Target, a STAS/SEC14 domain-containing protein from Myxococcota: MEPRVEWDESRWPVVRCRIEGEHHRDMAGEVLDPLARLLQGRRPFALLWDLRELSPPGPWAVRALGELRRRHARALGTILRAEAHVVSNRALLGMVAMISWFQRAPMPERSFLDPAAAERWLTARIDADATLASIAHGAAESWT
Starting design, a 75-residue minibinder: KKLSEEIVEKLIEQMSKFLDGDDIDLDIFDIDDFDEEQKEKIFDAFFSLFKSAINDLDDEQKKQLLEDLKDYLEQ

Backbone model:
Amino acid sequence: MEPRVEWDESRWPVVRCRIEGEHHRDMAGEVLDPLARLLQGRRPFALLWDLRELSPPGPWAVRALGELRRRHARALGTILRAEAHVVSNRALLGMVAMISWFQRAPMPERSFLDPAAAERWLTARIDADATLASIAHGAAESWT
Amino acid sequence: KKLSEEIVEKLIEQMSKFLDGDDIDLDIFDIDDFDEEQKEKIFDAFFSLFKSAINDLDDEQKKQLLEDLKDYLEQ
């Protein structure tokens, strides 16, 4: 299995992270370091996790993400303002629910099996958030 | 510091519901009631449950899994 991590910041304020394959310790930097950089920035965003091709991670990966989120707790709800996860099965939904239980998100967070539903939900969250909506509408107006 | 018998029973009830295809409700547990060791134990038990349930389990396998998880939580 060939592991891959792809970050896409080209459609700000929506940042997308696609993770495929088996998530080894060697790949932690490819997920956690860019996320830390984004959380340390001043530019608010919403995050879409595309996990449909992800092999179930080990407990170490979930703990590492939780620890990073605790380290950047001030950025949750202020910089990262909405979060969606797309997963392929109920087991992964359960694992994401455990993360949410361990780290209570101060911003809207939801998991989906259907990628189209995730996109619609995230768009609605962006439109309802004054900060994200301003960023999204400003970007659209500059392209005329 | 051990998890109370009442909490273990509620945790196992949620795990059994998941194995039967029902939704689970983790919000019935207040995360702030647990110390870090207890949180890690609860996390490891649920993670093991979800990982085992990726494959279809027969009734005997479900029973054995729940017994193993209960024993783990009671340690």

Every structure and every outcome described here was computed, not measured, and only experiments could confirm any of them.

### Design 1: F47L + K51Y

The first baseline was the starting design itself, and two swaps were made together on the binder's second helix. The F47L + K51Y variant's predicted binding to the target paralleled that of the baseline. In the baseline, the binder's Phe47 lay against the target's Pro57, Gly58, Pro59 and Met95, while Lys51, one helical turn further on, made only slight contact with Met95. After the swaps, Leu47 kept Pro59 alone. Tyr51 did more than the lysine had: its side chain hydrogen-bonded to the backbone of Pro57 and its ring rested on Met95. A likely reading is that contact lost with the smaller residue at 47 offset contact gained at 51, though the pair could not show this directly. The starting design remained the baseline.

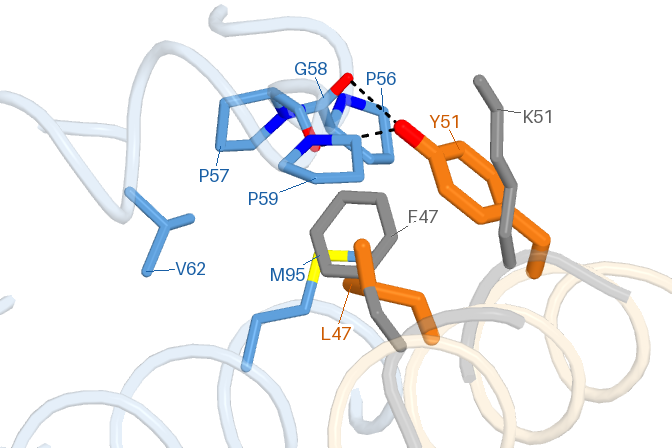
F47L and K51Y beside the target's Pro56, Pro57, Gly58, Pro59, Val62 and Met95, with the old side chains in gray, the new ones in orange and the target's residues in blue. Each close-up shows one of several predicted models, with close polar atoms joined by dashes; the text follows the consensus of the predictions, so the two can differ.

### Design 2: D44W

With D44W, the overall complex was predicted to be just as tightly bound as the baseline. Asp44, on the second helix, had formed a salt bridge with the target's Arg63, pairing a negative charge with a positive one. Trp44 could not do that, having no charge, and it settled against the target's Pro59 instead. One kind of contact seems to have been traded for another of similar worth: an ionic pair for a broad aromatic surface on a proline. The baseline kept its aspartate.

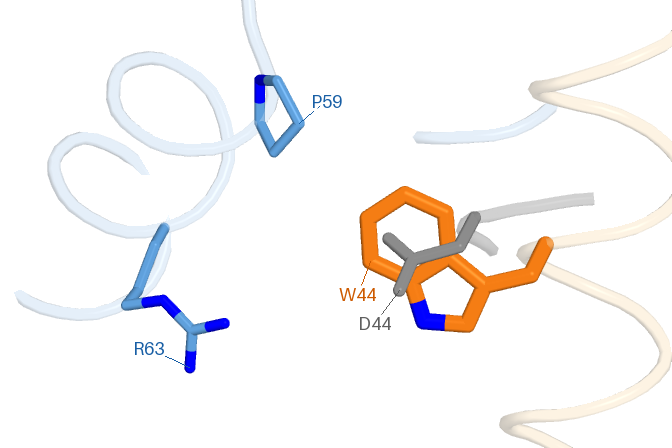
D44W, with the target's Pro59 and Arg63.

### Design 3: F46W

One would have expected the F46W variant, compared with the baseline, to bind the target just as tightly. Phe46, also on the second helix, touched a single target residue, Met98, and Trp46 touched the same one. Both side chains are large, aromatic and mostly hydrophobic, so the swap changed little about the chemistry facing the methionine. With only one contact at stake, the extra size of tryptophan apparently brought no further benefit. Phe46 stayed in place.

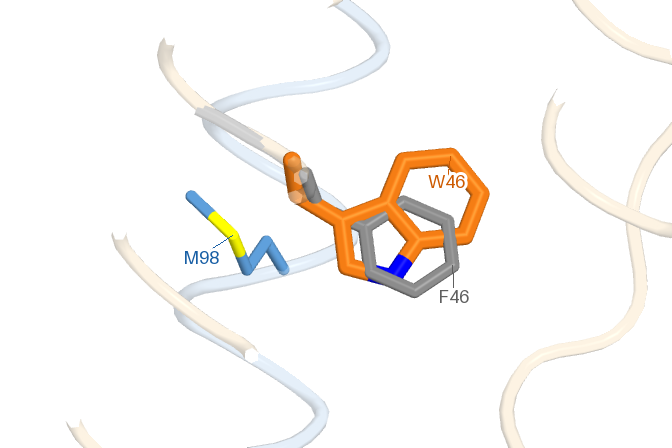
F46W, with the target's Met98.

### Design 4: F50A + I54V

The F50A + I54V variant's binding to the target was predicted to fall far below that of the baseline. Phe50 sat in the middle of the second helix's contact face, against Gly94, Met95 and Met98 of the target. Ile54, a turn further along, leaned on Pro56. The model did not settle on a reliable placement for the variant, so its new contacts cannot be described. Alanine is much smaller than phenylalanine, whereas valine is only slightly smaller than isoleucine, which makes the loss at 50 the likelier source of the trouble. The pair alone could not prove it. Neither swap was carried forward.

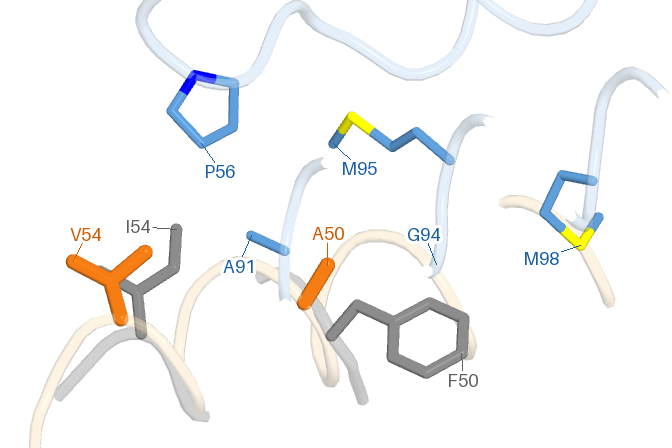
F50A and I54V, with the target's Pro56, Ala91, Gly94, Met95 and Met98.

### Design 5: I31W + K39V

With I31W + K39V, the overall complex was predicted to be much more loosely bound than the baseline. Ile31 lies in the loop leading to the second helix, where it rested on the target's Trp101 and Phe102. Lys39, near the start of that helix, also lay along Phe102. Again the variant had no dependable predicted placement, so there were no new contacts to compare. Tryptophan is far bulkier than isoleucine and may not have fitted the space beside two large aromatic residues, but valine also took away the lysine's length and charge. The two effects could not be separated, and the baseline was unchanged.

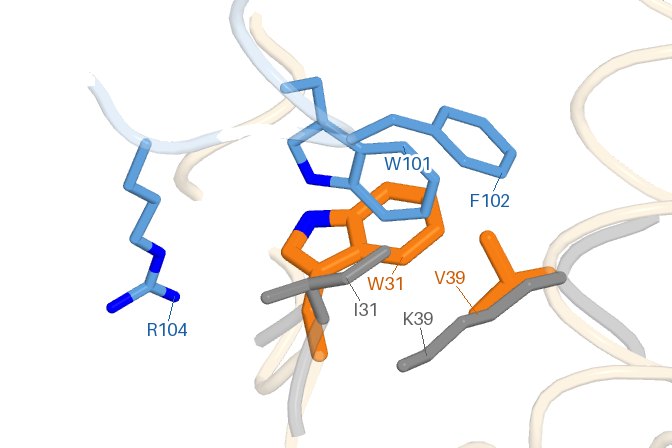
I31W and K39V laid onto the earlier design's pose, with the target's Trp101, Phe102 and Arg104.

### Design 6: I31M + F50L

One would have expected the I31M + F50L variant, compared with the baseline, to bind the target far more weakly. These swaps returned to two positions already tried, with gentler replacements: Met31 and Leu50 are both hydrophobic. Ile31 had been touching Trp101 and Phe102, and Phe50 had been touching Gly94, Met95 and Met98. No trustworthy placement emerged for the variant, so where the new side chains went is unknown. The result suggests that being hydrophobic was not enough at one or both of these positions, without showing which mattered more. The starting design was still the baseline.

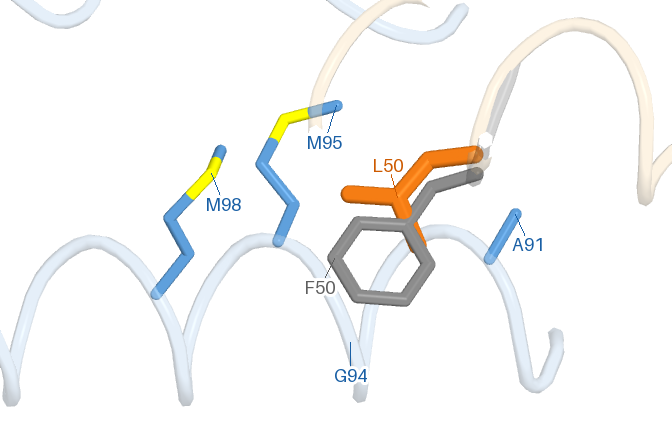
F50L, with the target's Ala91, Gly94, Met95 and Met98.

### Design 7: F50A

The F50A variant's binding to the target was predicted to fall short of the baseline's. This swap, seen earlier alongside I54V, was now made alone, so the drop could be assigned to position 50. Phe50 had covered Gly94, Met95 and Met98, and alanine's single methyl group is too small to cover the same surface. The variant's placement was once more too uncertain for its contacts to be read. The predicted loss was plain, though smaller than when I54V came with it. Phe50 was kept.

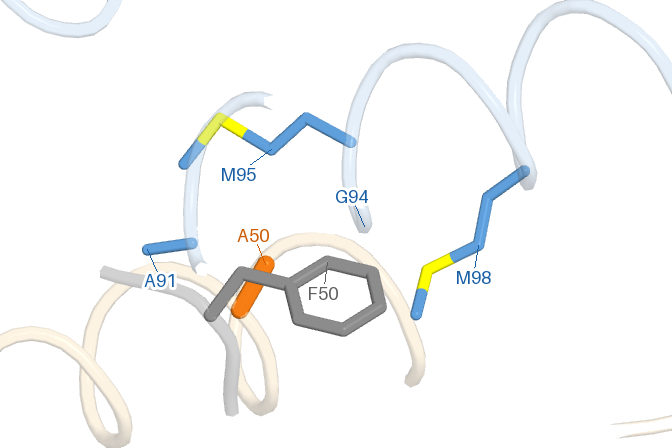
F50A, with the target's Ala91, Gly94, Met95 and Met98.

### Design 8: K51Y

With K51Y, the overall complex was predicted to be more tightly bound than the baseline. This was the second half of the first design, now without F47L. Lys51 had made only marginal contact with the target's Met95, and in this model Tyr51 did little more, so the listed contacts do not explain the gain. A reasonable inference is that an aromatic ring suits the neighborhood of a methionine better than a charged lysine does. The comparison with the first design also suggests that F47L had been holding the pair back. K51Y was carried forward, and the baseline now had Tyr51.

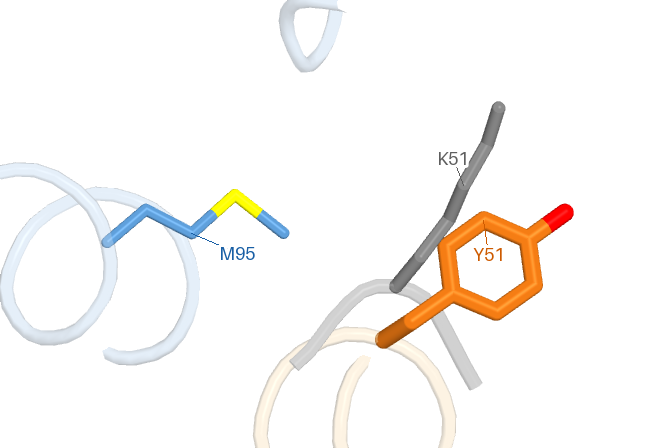
K51Y, with the target's Met95.

### Design 9: F46M

One would have expected the F46M variant, compared with the new baseline, to bind the target just as tightly. Phe46 had rested on the target's Met98, and Met46 did the same. As with tryptophan earlier, the swap kept a sizable hydrophobic side chain at a position with one target contact. That shared character probably explains why the prediction hardly moved. The baseline retained Phe46.

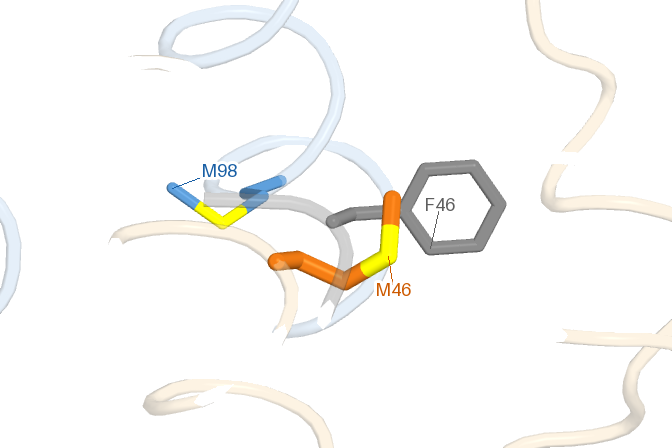
F46M, with the target's Met98.

### Design 10: F29W + F47A

The F29W + F47A variant's binding to the target was predicted to be weaker than the baseline's. Phe29, in the loop before the second helix, had packed against the target's Trp101 and hydrogen-bonded to it through its own backbone. Trp29 made only faint contact there. Phe47, which in this baseline touched Val62 and Met95, gave way to an alanine with no lasting contact. Leu26 of the binder also lost its touch on Ala97. A new salt bridge between the binder's Asp30 and the target's Arg104 evidently did not make up for this. Losses occurred at both swapped positions, so neither can be singled out. Both phenylalanines stayed.

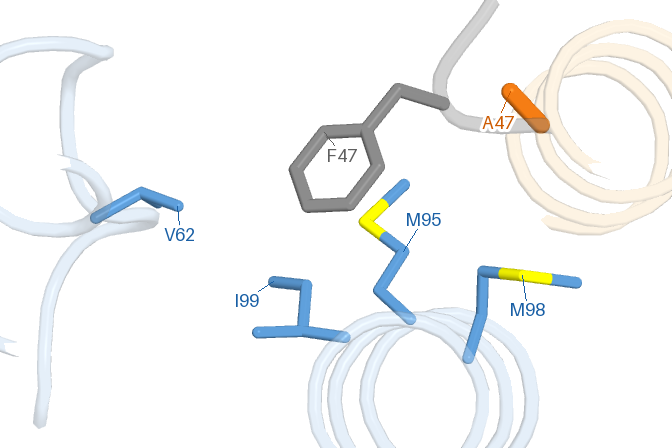
F47A, with the target's Val62, Met95, Met98 and Ile99.

### Design 11: F18Q

With F18Q, the overall complex was predicted to be much more loosely bound than the baseline. Phe18, at the end of the binder's first helix, had its ring against the target's Arg90, and its backbone hydrogen-bonded to the same residue. Glutamine is polar and has no ring to lay on the arginine. The backbone bond does not depend directly on the side chain, but the variant had no reliable placement, so whether that bond survived is unknown. The likely inference is that the aromatic surface at 18 helped hold this end of the binder in place. Phe18 was retained.

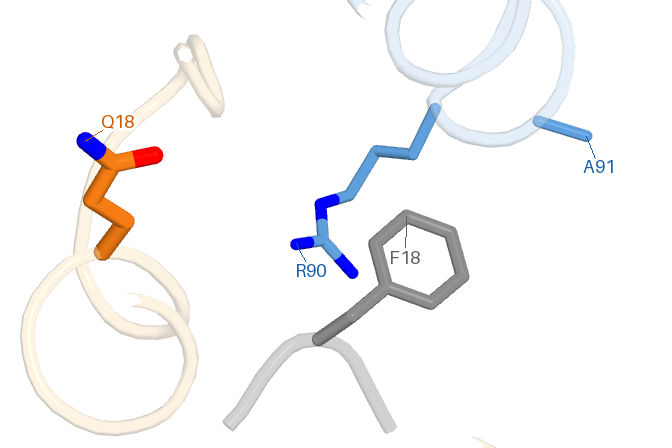
F18Q laid onto the earlier design's pose, with the target's Arg90 and Ala91.

### Design 12: F43Y

One would have expected the F43Y variant, compared with the baseline, to bind the target more weakly. Phe43, on the second helix, had filled a hydrophobic patch made by the target's Val62, Met98 and Phe102. Tyr43 kept Met98 and Phe102 but lost Val62. The two side chains differ only by a hydroxyl group, and no hydrogen bond to the target appeared for it. Placing a polar group among hydrophobic neighbors without such a partner probably carried a cost. The baseline kept Phe43.

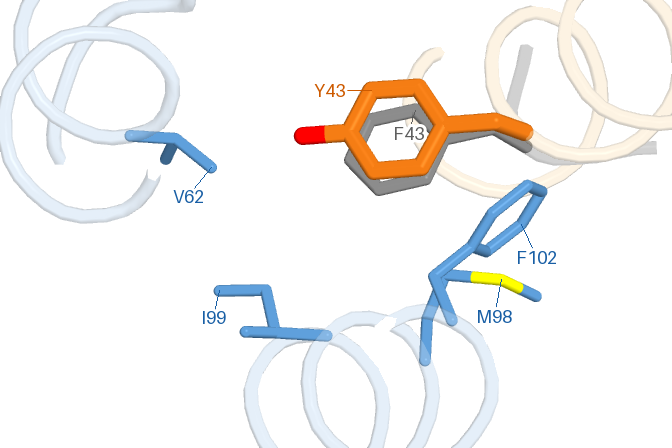
F43Y, with the target's Val62, Met98, Ile99 and Phe102.

### Design 13: F50M

The F50M variant's binding to the target was predicted to fall far below that of the baseline. Met50 still touched Gly94 and Met95, but it gave up the Met98 contact that Phe50 had made. Elsewhere, the binder's Leu26 came away from Ala97. Methionine is hydrophobic and fairly large, so size and greasiness alone did not preserve the predicted binding. The flat aromatic ring of phenylalanine seems to be what this spot favored. Phe50 remained.

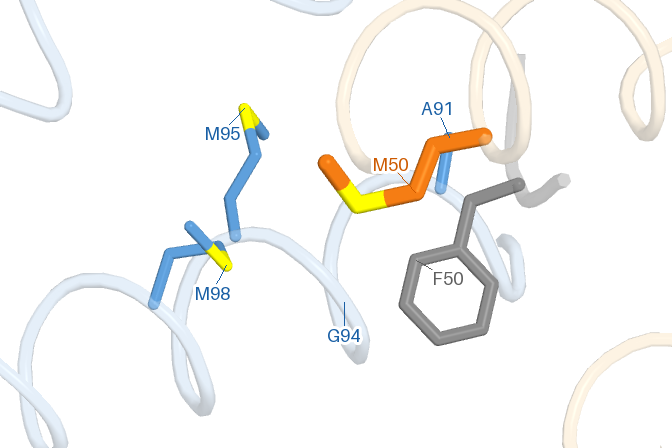
F50M, with the target's Ala91, Gly94, Met95 and Met98.

### Design 14: F46M + F47H

With F46M + F47H, the overall complex was predicted to be more tightly bound than the baseline. Met46 kept the contact with the target's Met98, as it had when tried alone. The larger change was at 47. Phe47 had touched Val62 and Met95, whereas the His47 side chain hydrogen-bonded to the backbone of Pro57 and lay against Gly58, Pro59, Met95 and Met98. Around them, Asp27 formed a salt bridge with Arg104, Tyr51 reached Pro56 and Ile54 reached Ala91, while Leu26 lost Ala97. Histidine can both pack and hydrogen-bond, which plausibly suited this mixed surface, but F47H was never tested alone. Both swaps were carried forward, so the baseline now had Met46, His47 and Tyr51.

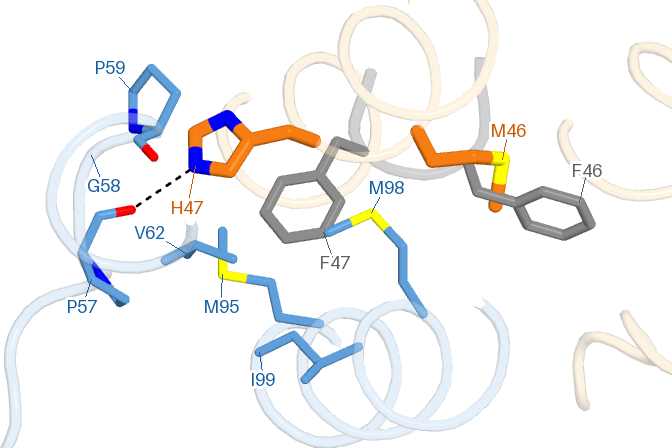
F47H and F46M, with the target's Pro57, Gly58, Pro59, Val62, Met95, Met98 and Ile99.

### Design 15: F43Y

One would have expected the F43Y variant, compared with the updated baseline, to bind the target far more weakly. This was the same swap as before in a changed setting. Phe43 now touched Val62, Arg63, Met98 and Phe102. Tyr43 kept three of these and exchanged Arg63 for Pro59, so its own contacts looked nearly intact. His47, however, lost its hold on Met95. The added hydroxyl, again without a hydrogen bond to the target, remains the simplest explanation for both F43Y results. Phe43 stayed.

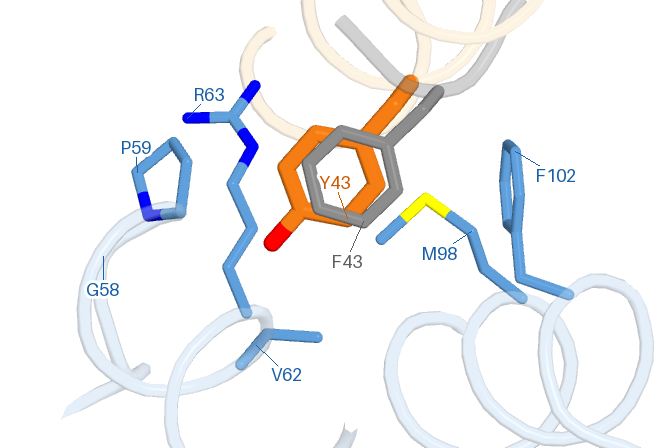
F43Y, with the target's Gly58, Pro59, Val62, Arg63, Met98 and Phe102.

### Design 16: F29L + F34M

The F29L + F34M variant's binding to the target was predicted to be weaker than the baseline's. Both positions are in the loop that faces the target's Trp101. Leu29 still rested on that tryptophan but no longer made the backbone hydrogen bond that Phe29 had made. Met34 lay against Trp101 much as Phe34 had. Contacts also vanished elsewhere: Leu26 with Met98, Lys39 with Phe102, and Ile54 with Ala91. Replacing two aromatic rings with flexible side chains may have loosened the grip on Trp101, but the share owed to each swap is unresolved. Neither was carried forward.

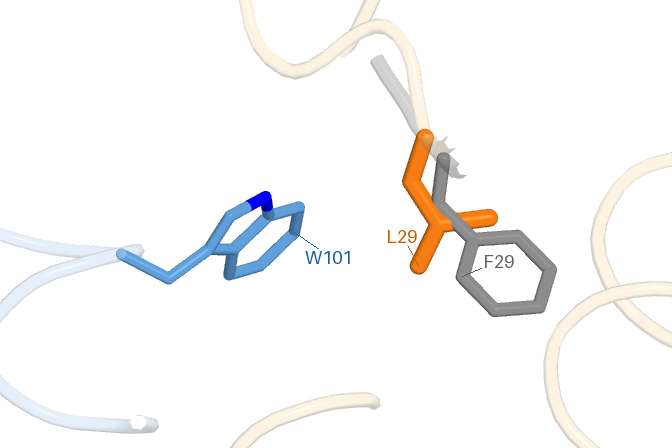
F29L, with the target's Trp101.

### Design 17: D22Y + Y51R

With D22Y + Y51R, the overall complex was predicted to be much more loosely bound than the baseline. Asp22, in the loop after the first helix, had hydrogen-bonded to the target's Arg90 through its backbone. Tyr51 had rested on Pro56 and Met95. The variant's placement was too uncertain to show what replaced either contact. Arginine brought a positive charge to a spot where the tyrosine had faced a proline and a methionine, a poor match in polarity, but a contribution from D22Y cannot be excluded. The baseline kept Asp22 and Tyr51.

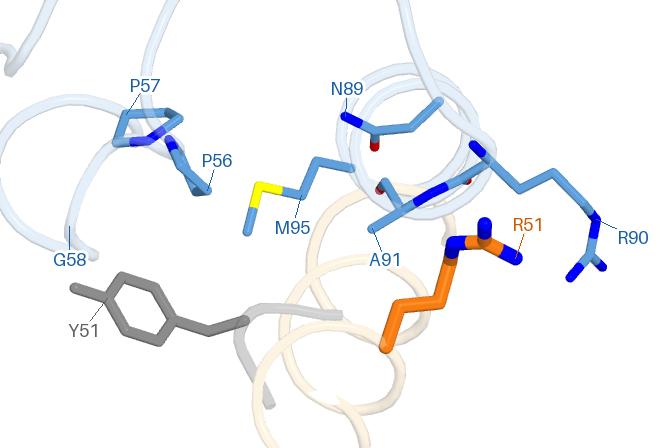
Y51R laid onto the earlier design's pose, with the target's Pro56, Pro57, Gly58, Asn89, Arg90, Ala91 and Met95.

### Design 18: I54S

One would have expected the I54S variant, compared with the baseline, to bind the target more tightly. Ile54, toward the far end of the second helix's contact face, had touched Pro56 and Ala91. Ser54, smaller and polar, kept only Pro56. A salt bridge between the binder's Glu40 and the target's Arg63 disappeared as well. By contacts alone this looked like a loss, so they do not explain the predicted gain. At most, it suggests that a bulky hydrophobic side chain was not needed here. I54S was carried forward, adding Ser54 to Met46, His47 and Tyr51 in the baseline.

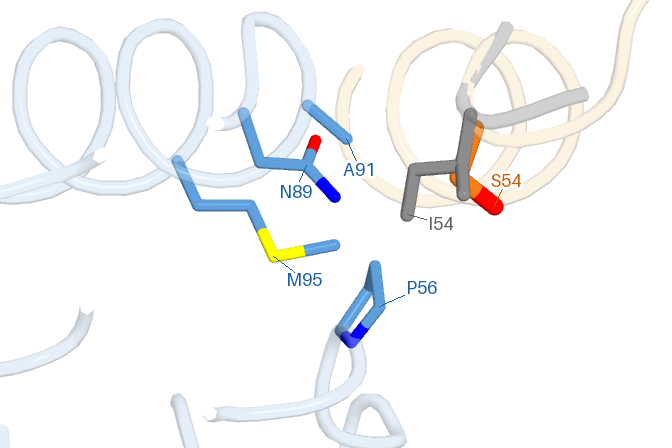
I54S, with the target's Pro56, Asn89, Ala91 and Met95.

### Design 19: D44N + Y51F

The D44N + Y51F variant's binding to the target was predicted to fall far below that of the baseline. Asp44 had formed a salt bridge with Arg63. Asn44, similar in size but uncharged, had little contact with it. Tyr51 had lain against Pro56, Pro57 and Met95, while Phe51 kept only Pro56. Ser54 also lost its contact with Pro56. Losing the charge at 44 and the hydroxyl at 51 may both have contributed, and the pair does not separate them. The baseline did not change.

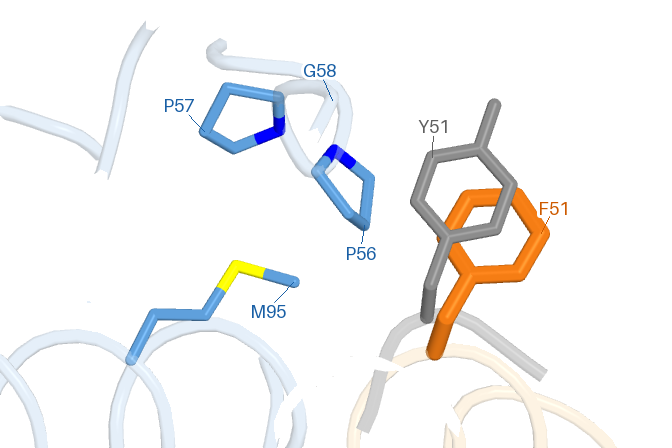
Y51F, with the target's Pro56, Pro57, Gly58 and Met95.

### The best design

The best design overall was the baseline left by I54S. It differed from the starting design by F46M, F47H, K51Y and I54S, and its binding was predicted to be far better than the starting design's.

Best design: KKLSEEIVEKLIEQMSKFLDGDDIDLDIFDIDDFDEEQKEKIFDAMHSLFYSASNDLDDEQKKQLLEDLKDYLEQ

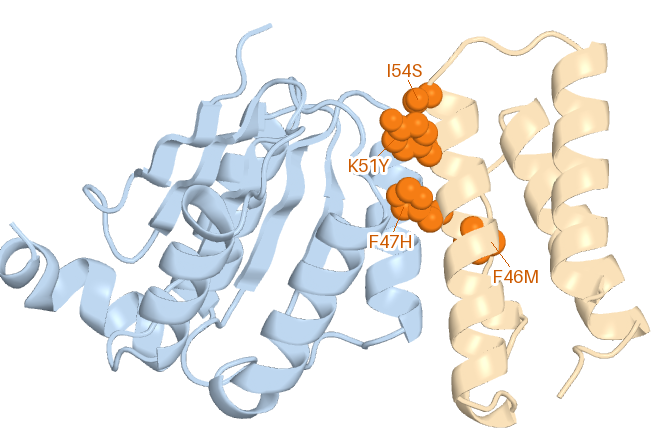
The whole final complex, with the target in pale blue, the binder in pale orange and the side chains that differ from the starting design as orange spheres.

### What this target wants from a binder

The predictions favor a binder whose second helix offers a largely hydrophobic face to the target's Met95, Met98 and Phe102, with more polar side chains toward Pro56 and Pro57. Phe50 is the clearest requirement. Alanine and methionine each hurt when tried alone, and leucine failed in a pair, so an aromatic ring looks preferable to other hydrophobic groups. Phe43 should also stay phenylalanine, since tyrosine lowered the prediction in two different settings. Position 46 is more forgiving: tryptophan and methionine each matched phenylalanine against Met98.

Near the target's prolines, tyrosine at 51 is favored over lysine. Arginine and phenylalanine both appeared there in designs that did much worse, but always beside another swap. Histidine at 47 is promising because its side chain can hydrogen-bond to the backbone of Pro57 while packing on its neighbors, though its benefit was seen only together with F46M. Serine at 54 was favored over isoleucine for reasons the contacts leave open.

At Arg90, the predictions favor an aromatic side chain at 18 and advise against glutamine. Asp22 adds a backbone hydrogen bond to the same arginine, and its one replacement was tested only in a pair. Around Trp101, the loop residues Leu26, Phe29, Ile31 and Phe34, with Ile42 from the helix, form a hydrophobic cradle, helped by backbone hydrogen bonds from 26 and 29. Swaps at 29, 31 and 34 all came in weaker pairs, so keeping the original residues is the cautious choice.

An acidic residue at 44 can pair with Arg63, but the evidence is mixed: tryptophan was tolerated in the starting design, while asparagine appeared in a much weaker pair. Above all, the predictions advise against shrinking the central aromatic residue at 50, adding a hydroxyl at 43, or removing the ring at 18.